Nanobody edits against a HicA family toxin from Massilia

The target is a HicA family addiction module toxin from Massilia, possibly a single domain of the protein.

Target sequence: MPRRRVDVEKGLLKKGFRRREGDHHYYNYFNTQGKKTAVFTKTSHSHTEISASVISLMAKQCKLSRQTFDMLVDCPLSQQEYETLLILGGHVSPVTPGE

The binder is a 121-residue nanobody. Starting sequence: QVQLVESGGGLVQAGGSLRLSCAASGFTISRSLNYWYRQAPGKEREWVAAIVGSGGSTRYADSVKGRFTISRDNAKNTVYLQMNSLKPEDTAVYYCNVLRLDAAGIADPYWGQGTQVTVSA

Predicted starting complex, target first:
């Protein structure tokens, strides 16, 4: 199912992703300490909707199934919970417990 | 095969209590994030509670805060929802949900079949 690009982008921005401009709008995940990670995705400059196939690619880039990606964008998956999944999956380094 | 089975639903009078159980098989819940959702007839499914991490950190929707308690027993591979001070507006099908990682580290959701909770006035 396609989604409005701005809704997806707003969701990512609320969950620790930061936007960078290039040939696409790039969204890099910054961890709960503000450190840039290797996890990122991107959206095009032009279309008002993102196709279902592109959302599935974005979800995979975020290390999520499409259904879990929708939970990230729409809630209830919090940034802290997303980061827990990324750490457990070996995609980002653990944050020290006192942080 | 990943399987979640909810139980403990039923009919209860307002002010009463129920404890829901979600028994997991095919994976160990200690490596997953666990959620309860509910869906009333004609409404969208809404999140109720979460329990995450090895320390069992919890979060609750505002509508249930102070009345519901999510917990888990890793030895029994089971997640619980203790529901106290029930109101008619708590009437819904309650669903257990888990986010777990596959071998590639990709997080997928798994859902139980749901258990009906009916709170009479």
């Amino acid at each position: 199912m396609p989604r409005r690009r701005v809704d997806v982008e707003k969701g990512l921005l609320k969950k620790g992703f930061r936007r960078r401009e290039g040939d696409h709008h790039y969204y890099n995940y910054f961890n709960t300490q503000g450190k840039k990670t290797a996890v990122f995705t991107k959206t095009s400059h032009s279309h008002t909707e993102i196709s279902a196939s592109v959302i599935s690619l974005m979800a995979k880039q975020c290390k999520l199934s499409r259904q879990t990606f929708d939970m990230l964008v729409d809630c209830p998956l919090s940034q802290q919970e997303y980061e827990t999944l990324l750490i457990l999956g070996g995609h980002v380094s653990p944050v020290t417990p006192g942080e | 095969q990943v399987q979640l089975v909810e139980s403990g639903g039923g009919l209860v009078q307002a002010g009463g209590s129920l404890r829901l159980s979600c028994a997991a098989s095919g994976f160990t819940i200690s490596r997953s994030l666990n959620y309860w959702y509910r869906q009333a007839p004609g409404k969208e499914r809404e999140w109720v509670a979460a329990i995450v991490g090895s320390g069992g950190s919890t979060r609750y929707a505002d509508s249930v805060k102070g009345r519901f308690t999510i917990s888990r027993d890793n030895a029994k591979n089971t997640v619980y929802l203790q529901m106290n001070s029930l109101k008619p507006e708590d009437t819904a099908v309650y669903y257990c949900n888990v986010l777990r990682l596959d071998a590639a580290g990709i997080a997928d959701p798994y859902w139980g079949q749901g258990t009906q909770v009916t709170v009479s006035a």

Numbering is sequential along each chain rather than by an antibody scheme. The site spans the target helix carrying Glu81, Thr84, Leu85 and Leu88, the helix carrying Gln67, Thr68 and Met71, and the loop residues Lys63 to Ser65, Pro76 and His91. All structures and binding effects here are computed and would need testing by experiment. Each variant edits the working design, the best so far, and is compared with it.

1. The V52Y variant, edited in CDR2, is predicted to associate more readily. Valine touches only the target's Glu81, whereas tyrosine also reaches Gln80, and the binder's Arg59 gains contact with Ser78. The broad ring probably covers more of this polar helix surface. Tyr52 joins the working design.

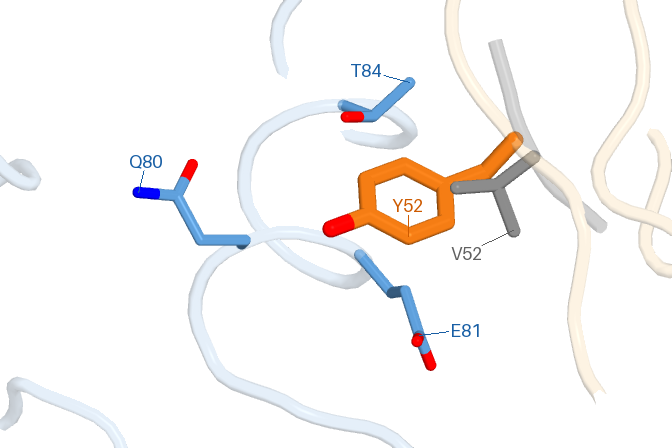
V52Y beside the target's Gln80, Glu81 and Thr84, with the old side chain gray, the new one orange and target residues blue. The close-ups each come from a single predicted structure, whose polar contacts are dashed; the description keeps to bonds found in a majority of the models.

2. With Y52P, predicted target engagement is reduced. Proline makes no lasting contact where tyrosine covers the target's Gln80 and Glu81. The binder's Leu33 also loses Thr84, and its Tyr37 loses Pro76. Proline is likely too short and may distort CDR2, so Tyr52 stays.

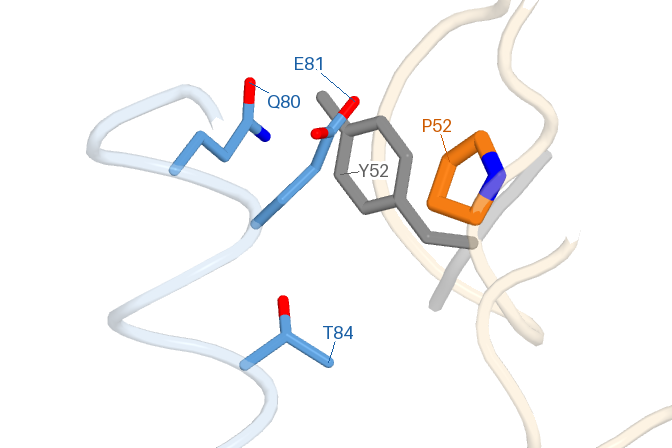
Y52P with the target's Gln80, Glu81 and Thr84.

3. For R31Y in CDR1 with I106S in CDR3, predicted binding deteriorates sharply. Position 31 only grazes the target's Leu88 with either side chain. Ile106 rests against the target's Lys63 and Leu64, while serine merely brushes that loop. Lost hydrophobic contact is a plausible cause, though the edits are not separated. Neither is kept.

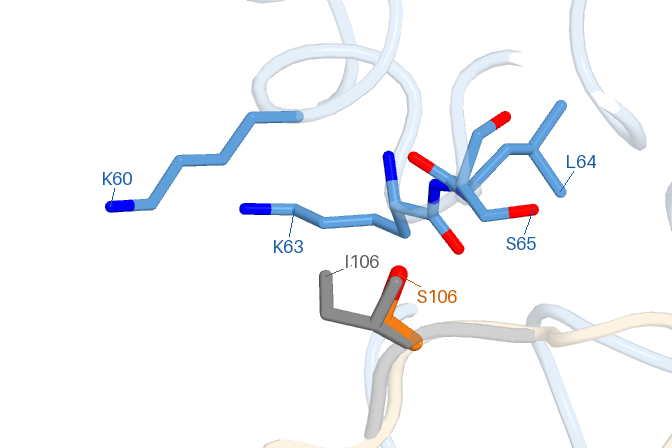
I106S with the target's Lys60, Lys63, Leu64 and Ser65.

4. P109A in CDR3 produces tighter binding in the model. Alanine keeps proline's contact with the target's Gln67, while the binder's Leu101 now meets Gly89 and its Asp108 settles against Ser65. Removing proline's backbone constraint may let the loop seat better. Ala109 is carried forward.

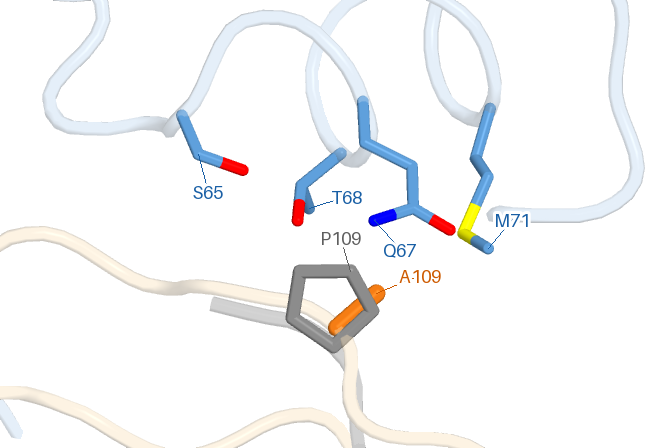
P109A with the target's Ser65, Gln67, Thr68 and Met71.

5. With Y35R in CDR1, the binder is predicted to underperform by a wide margin. Tyrosine lies against the target's Glu81 and hydrogen-bonds to it; arginine forms a salt bridge there and bonds to the Pro76 backbone. Despite new hydrogen bonds from the binder's Tyr37 and Ala109, its Trp47 and Arg59 lose Pro76 and its Tyr52 loses Glu81. Another positive charge seems to disrupt a patch Arg59 already serves. Tyr35 stays.

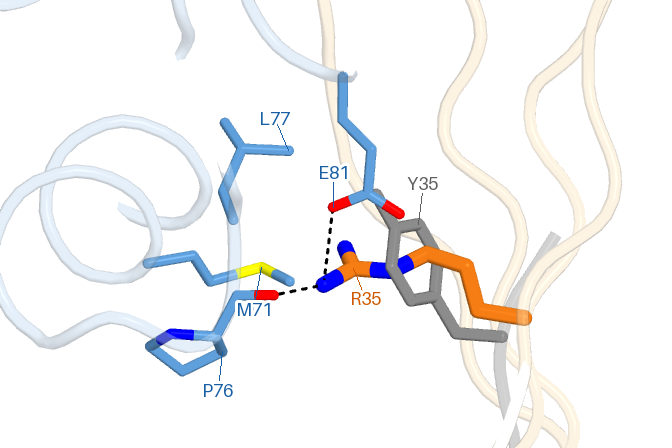
Y35R with the target's Met71, Pro76, Leu77 and Glu81.

6. According to the model, D108S in CDR3 likely has little effect on binding. Aspartate touches and hydrogen-bonds to the target's Ser65, while serine only skims Ser65 and Thr68. That bond therefore appears to contribute little, perhaps because water competes for it. Asp108 remains.

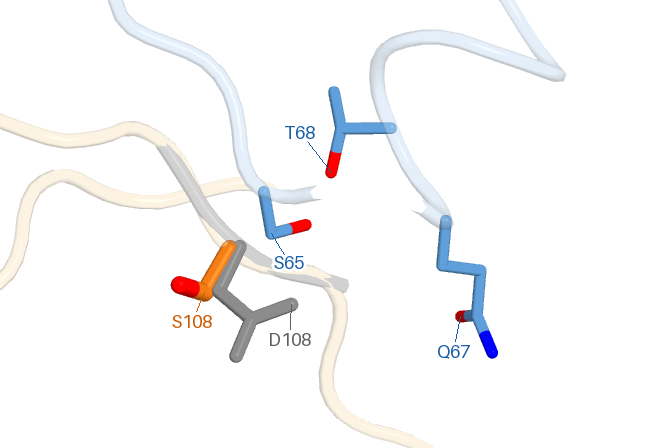
D108S with the target's Ser65, Gln67 and Thr68.

7. The A107Q variant, edited in CDR3, is expected to associate far less readily. Glutamine preserves alanine's backbone pairing with the target's Lys63 and Ser65, adds contact with Leu64 and bonds to the Leu85 backbone. However, a further bond to Ser65 disappears, the binder's Leu101 leaves Leu88, and its Gly105 loses a backbone bond to His91. The longer side chain probably pushes neighboring CDR3 residues away. Ala107 stays.

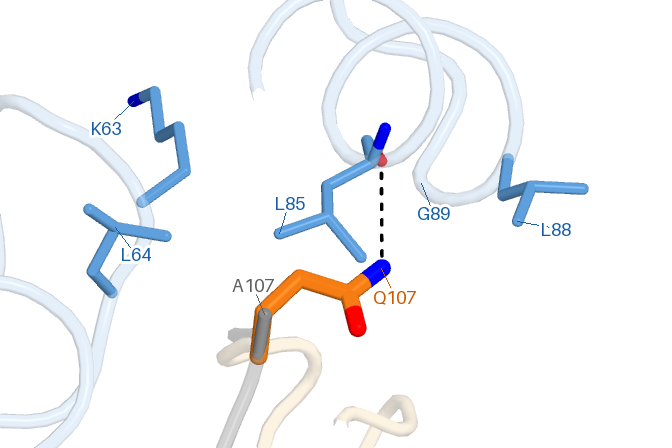
A107Q with the target's Lys63, Leu64, Leu85, Leu88 and Gly89.

8. Y52L reduces modelled target engagement. Leucine keeps the target's Glu81 but gives up Gln80, leaving the same footprint as the original valine. Hydrophobic bulk alone apparently cannot replace the ring's reach, and Tyr52 is retained.

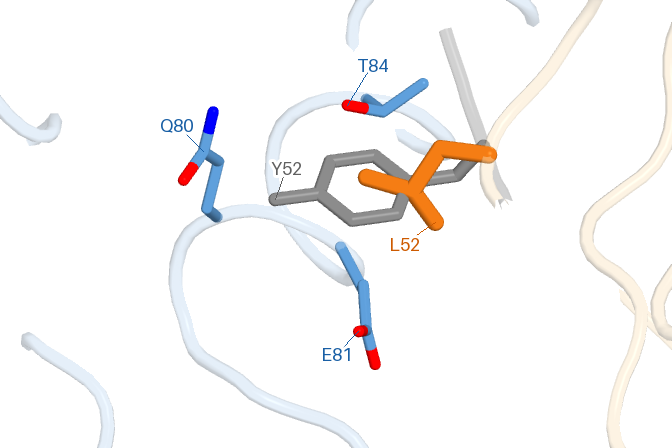
Y52L with the target's Gln80, Glu81 and Thr84.

9. For L99R with I106K, both in CDR3, predicted binding deteriorates severely. Leu99 normally sits against the target's Thr68, Met71 and Leu85, and Ile106 against Lys63 and Leu64. The variant's placement is too uncertain to read new contacts. Charges at these largely nonpolar spots may be costly, but neither edit can be singled out. Both are dropped.

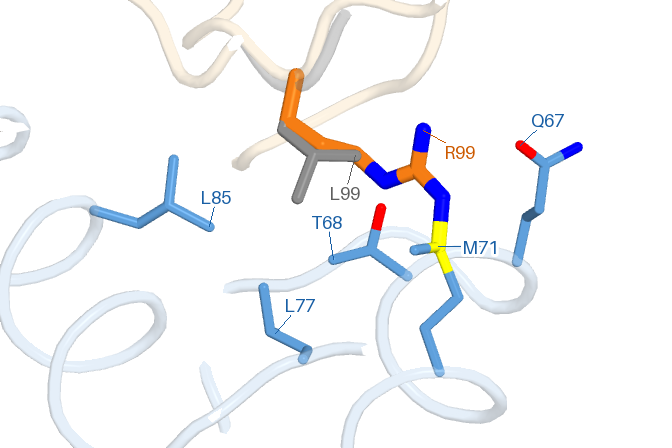
L99R with the target's Gln67, Thr68, Met71, Leu77 and Leu85.

10. Y35N produces looser predicted binding. Asparagine loses tyrosine's packing and hydrogen bond with the target's Glu81, and the binder's Leu33 slips off Thr84, although its Arg59 now lies against Glu81. Asparagine can donate hydrogen bonds but is probably too short to do so here. Tyr35 stays.

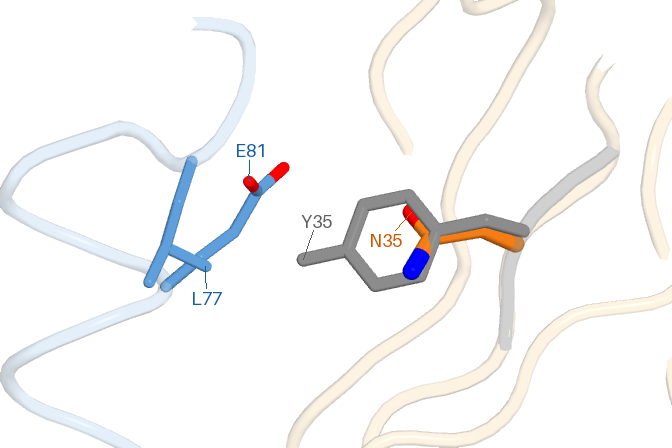
Y35N with the target's Leu77 and Glu81.

11. With G53R in CDR2 and A104S in CDR3, the binder is predicted to perform like the working design. Glycine grazes the target's Thr84, and arginine does little more at Gln80 and Thr84. Position 104 has no sustained contact either way. Both seem peripheral, and neither edit is adopted.

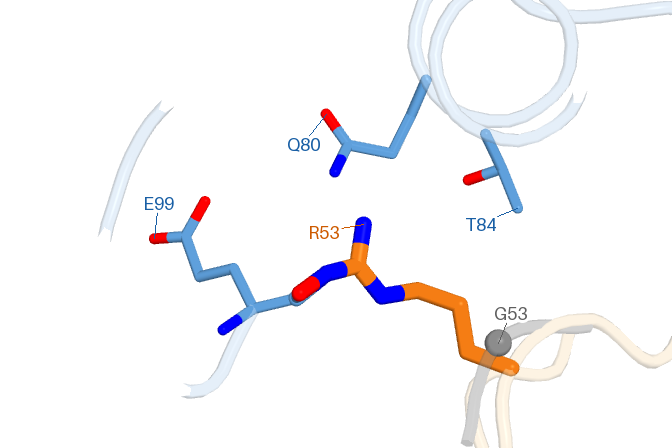
G53R with the target's Gln80, Thr84 and Glu99.

12. The model suggests that S54R in CDR2 with A104G leaves binding about the same. Neither position holds the target before or after, so the added charge and the lost methyl group probably face solvent. The working design is unchanged.

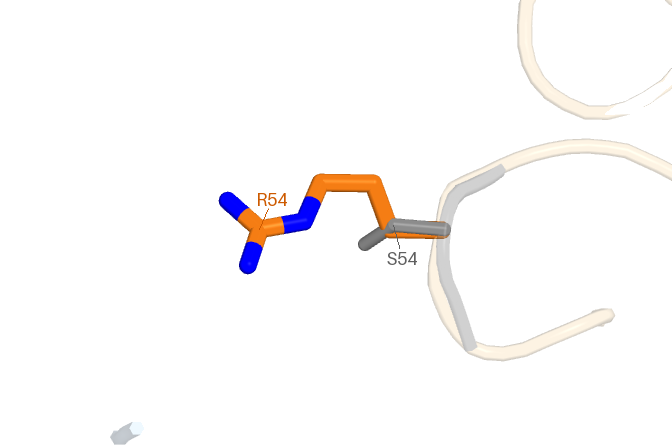
S54R, with no target residue near enough to be drawn.

13. The R59A variant, edited in CDR2, is predicted to associate much less readily. Alanine loses arginine's salt bridge to the target's Glu81 and its hydrogen bond to the Pro76 backbone. The binder's Leu33 loses Glu81, its Tyr35 stops bonding there, and its Trp47 leaves Pro76. Its Tyr37 and Trp111 pick up Glu81 and Pro76 respectively, suggesting a shifted pose. Arg59 appears to anchor this patch and stays.

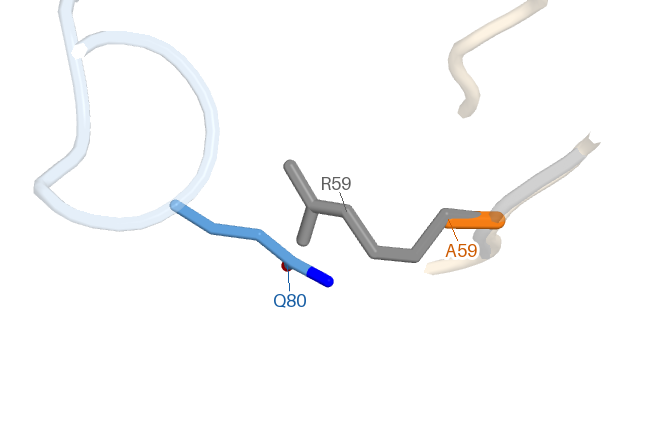
R59A near the target's Gln80, with the old binder laid onto the new pose.

14. With L99K and A109V, computed target engagement is reduced. Lys99 keeps the target's Thr68 and Leu85 but trades Met71 for Leu77. Val109 extends beyond alanine's Gln67 contact to Thr68 and Met71. Valine may crowd the space beside position 99, although this pair alone cannot assign the loss. Neither edit is kept.

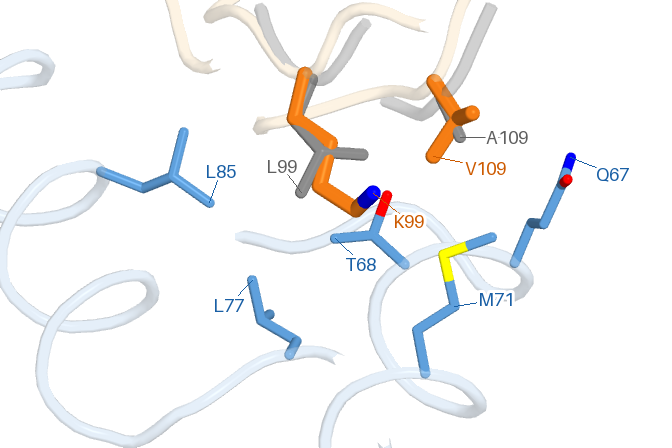
L99K and A109V with the target's Gln67, Thr68, Met71, Leu77 and Leu85.

15. For L99K with D108E, predicted binding persists about unchanged. Lysine now retains the target's Thr68, Met71 and Leu85 and adds Leu77, its hydrocarbon stem presumably standing in for leucine. Glutamate keeps the hydrogen bond to Ser65 but not the packing. This points toward Val109 as the trouble in variant 14, unless Glu108 offsets a cost of lysine. Neither edit is adopted.

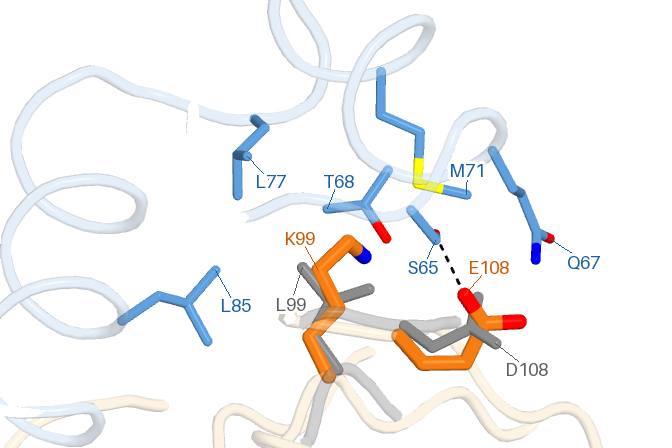
L99K and D108E with the target's Ser65, Gln67, Thr68, Met71, Leu77 and Leu85.

16. Y35P produces far looser binding in the model. Proline hardly reaches the target's Glu81 and lacks tyrosine's hydroxyl. The binder's Tyr37 and Trp47 bond to Glu81 instead, its Tyr52 shifts from Glu81 to Thr84, and its Trp47 and Arg59 lose Pro76. Proline may also disturb the local strand. Tyr35 stays.

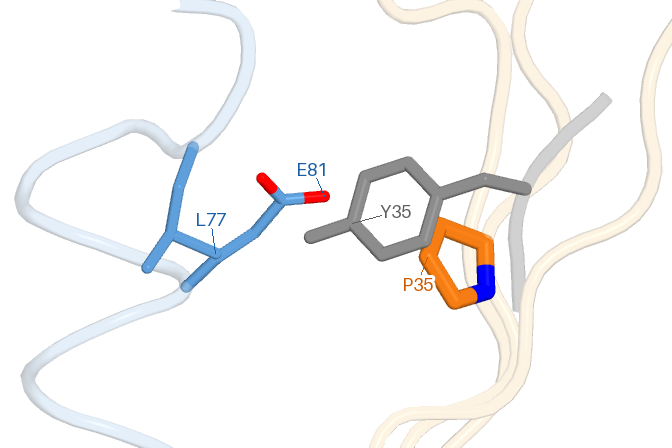
Y35P with the target's Leu77 and Glu81.

17. With Y52N, the binder is predicted to underperform greatly. Asparagine touches the target's Glu81 and adds a hydrogen bond, but Gln80 is lost and the binder's Leu33 leaves Thr84. A polar bond seems a poor substitute for the ring's coverage, though the contacts do not explain why this fares worse than proline. Tyr52 remains.

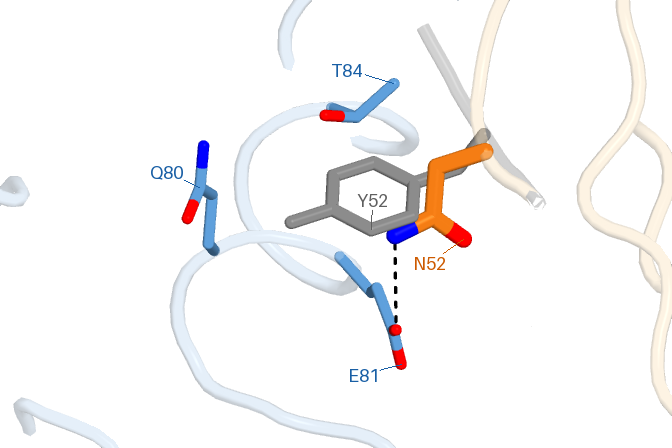
Y52N with the target's Gln80, Glu81 and Thr84.

18. According to the model, G53S likely has little effect on binding. Glycine's faint contact with the target's Thr84 disappears and serine makes no stable replacement, again suggesting a peripheral position. Gly53 is retained.

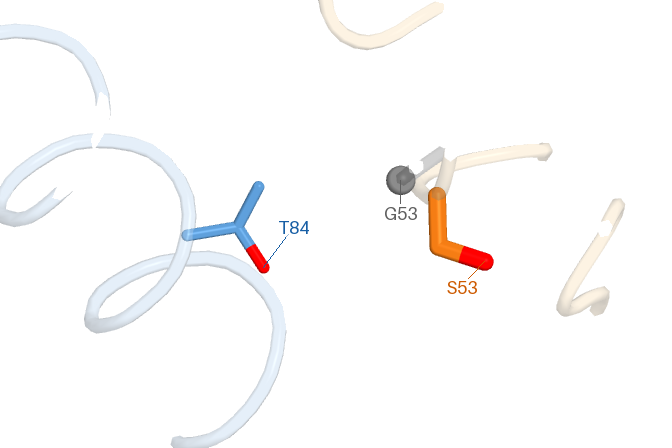
G53S with the target's Thr84.

19. The variant with L33V in CDR1 and R100K in CDR3 is predicted to associate more readily. Valine keeps leucine's contacts with the target's Glu81, Thr84 and Leu85, and lysine brushes Leu85 where arginine has no regular contact. The binder's Arg31 gains Leu88, its Tyr35 gains Pro76 and its Leu101 gains Leu85. Smaller side chains may allow a closer approach, but neither edit can take the credit alone. Both are kept.

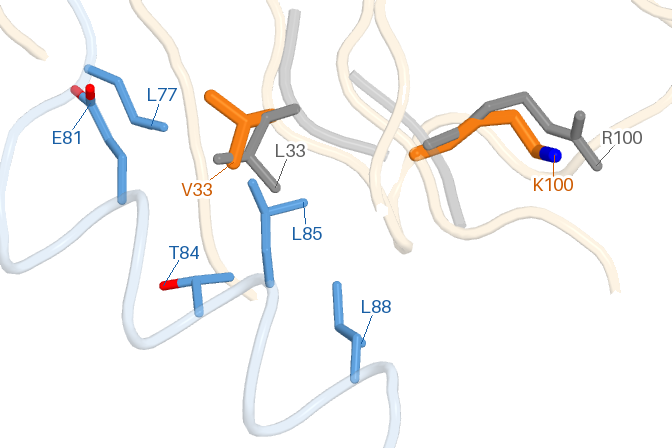
L33V and R100K with the target's Leu77, Glu81, Thr84, Leu85 and Leu88.

The best design overall carries L33V, V52Y, R100K and P109A. It is predicted to bind far better than the start, with a confidently modelled interface.

Final sequence: QVQLVESGGGLVQAGGSLRLSCAASGFTISRSVNYWYRQAPGKEREWVAAIYGSGGSTRYADSVKGRFTISRDNAKNTVYLQMNSLKPEDTAVYYCNVLKLDAAGIADAYWGQGTQVTVSA

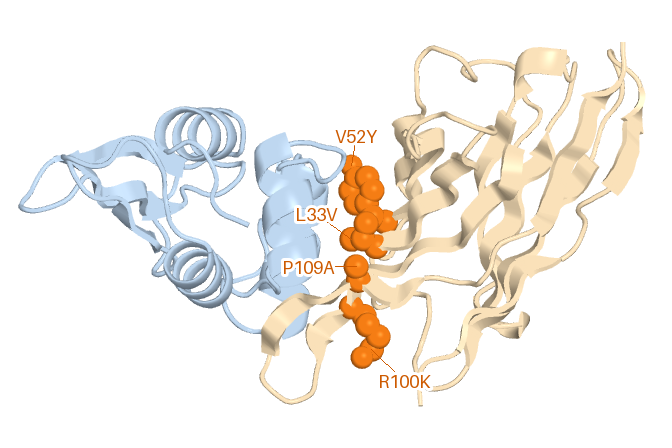
The final complex, target pale blue and binder pale orange, with side chains that differ from the start as orange spheres.

The predictions favor a binder that surrounds the target's Glu81 and Pro76. On the binder, this means arginine at 59 for the salt bridge and backbone bond, tyrosine at 35 for packing and hydrogen bonding, and tyrosine at 52 to span Gln80 and Glu81. Framework Tyr37 and Trp47 cover Pro76, and a compact hydrophobic residue at 33 suits the Thr84 and Leu85 surface.

In CDR3, the predictions favor alanine at 107, whose backbone pairs with the target's Lys63 and Ser65, and alanine at 109. Nonpolar contact from the binder's Leu99, Leu101 and Ile106 is worth preserving, though no single edit tests it and lysine can be tolerated at 99. Binder positions 53, 54, 104 and 108 appear permissive but yield no gain. The models discourage removing Arg59, replacing either Tyr35 or Tyr52, and enlarging Ala107. They also warn against chasing a new hydrogen bond or salt bridge at the expense of neighboring contacts.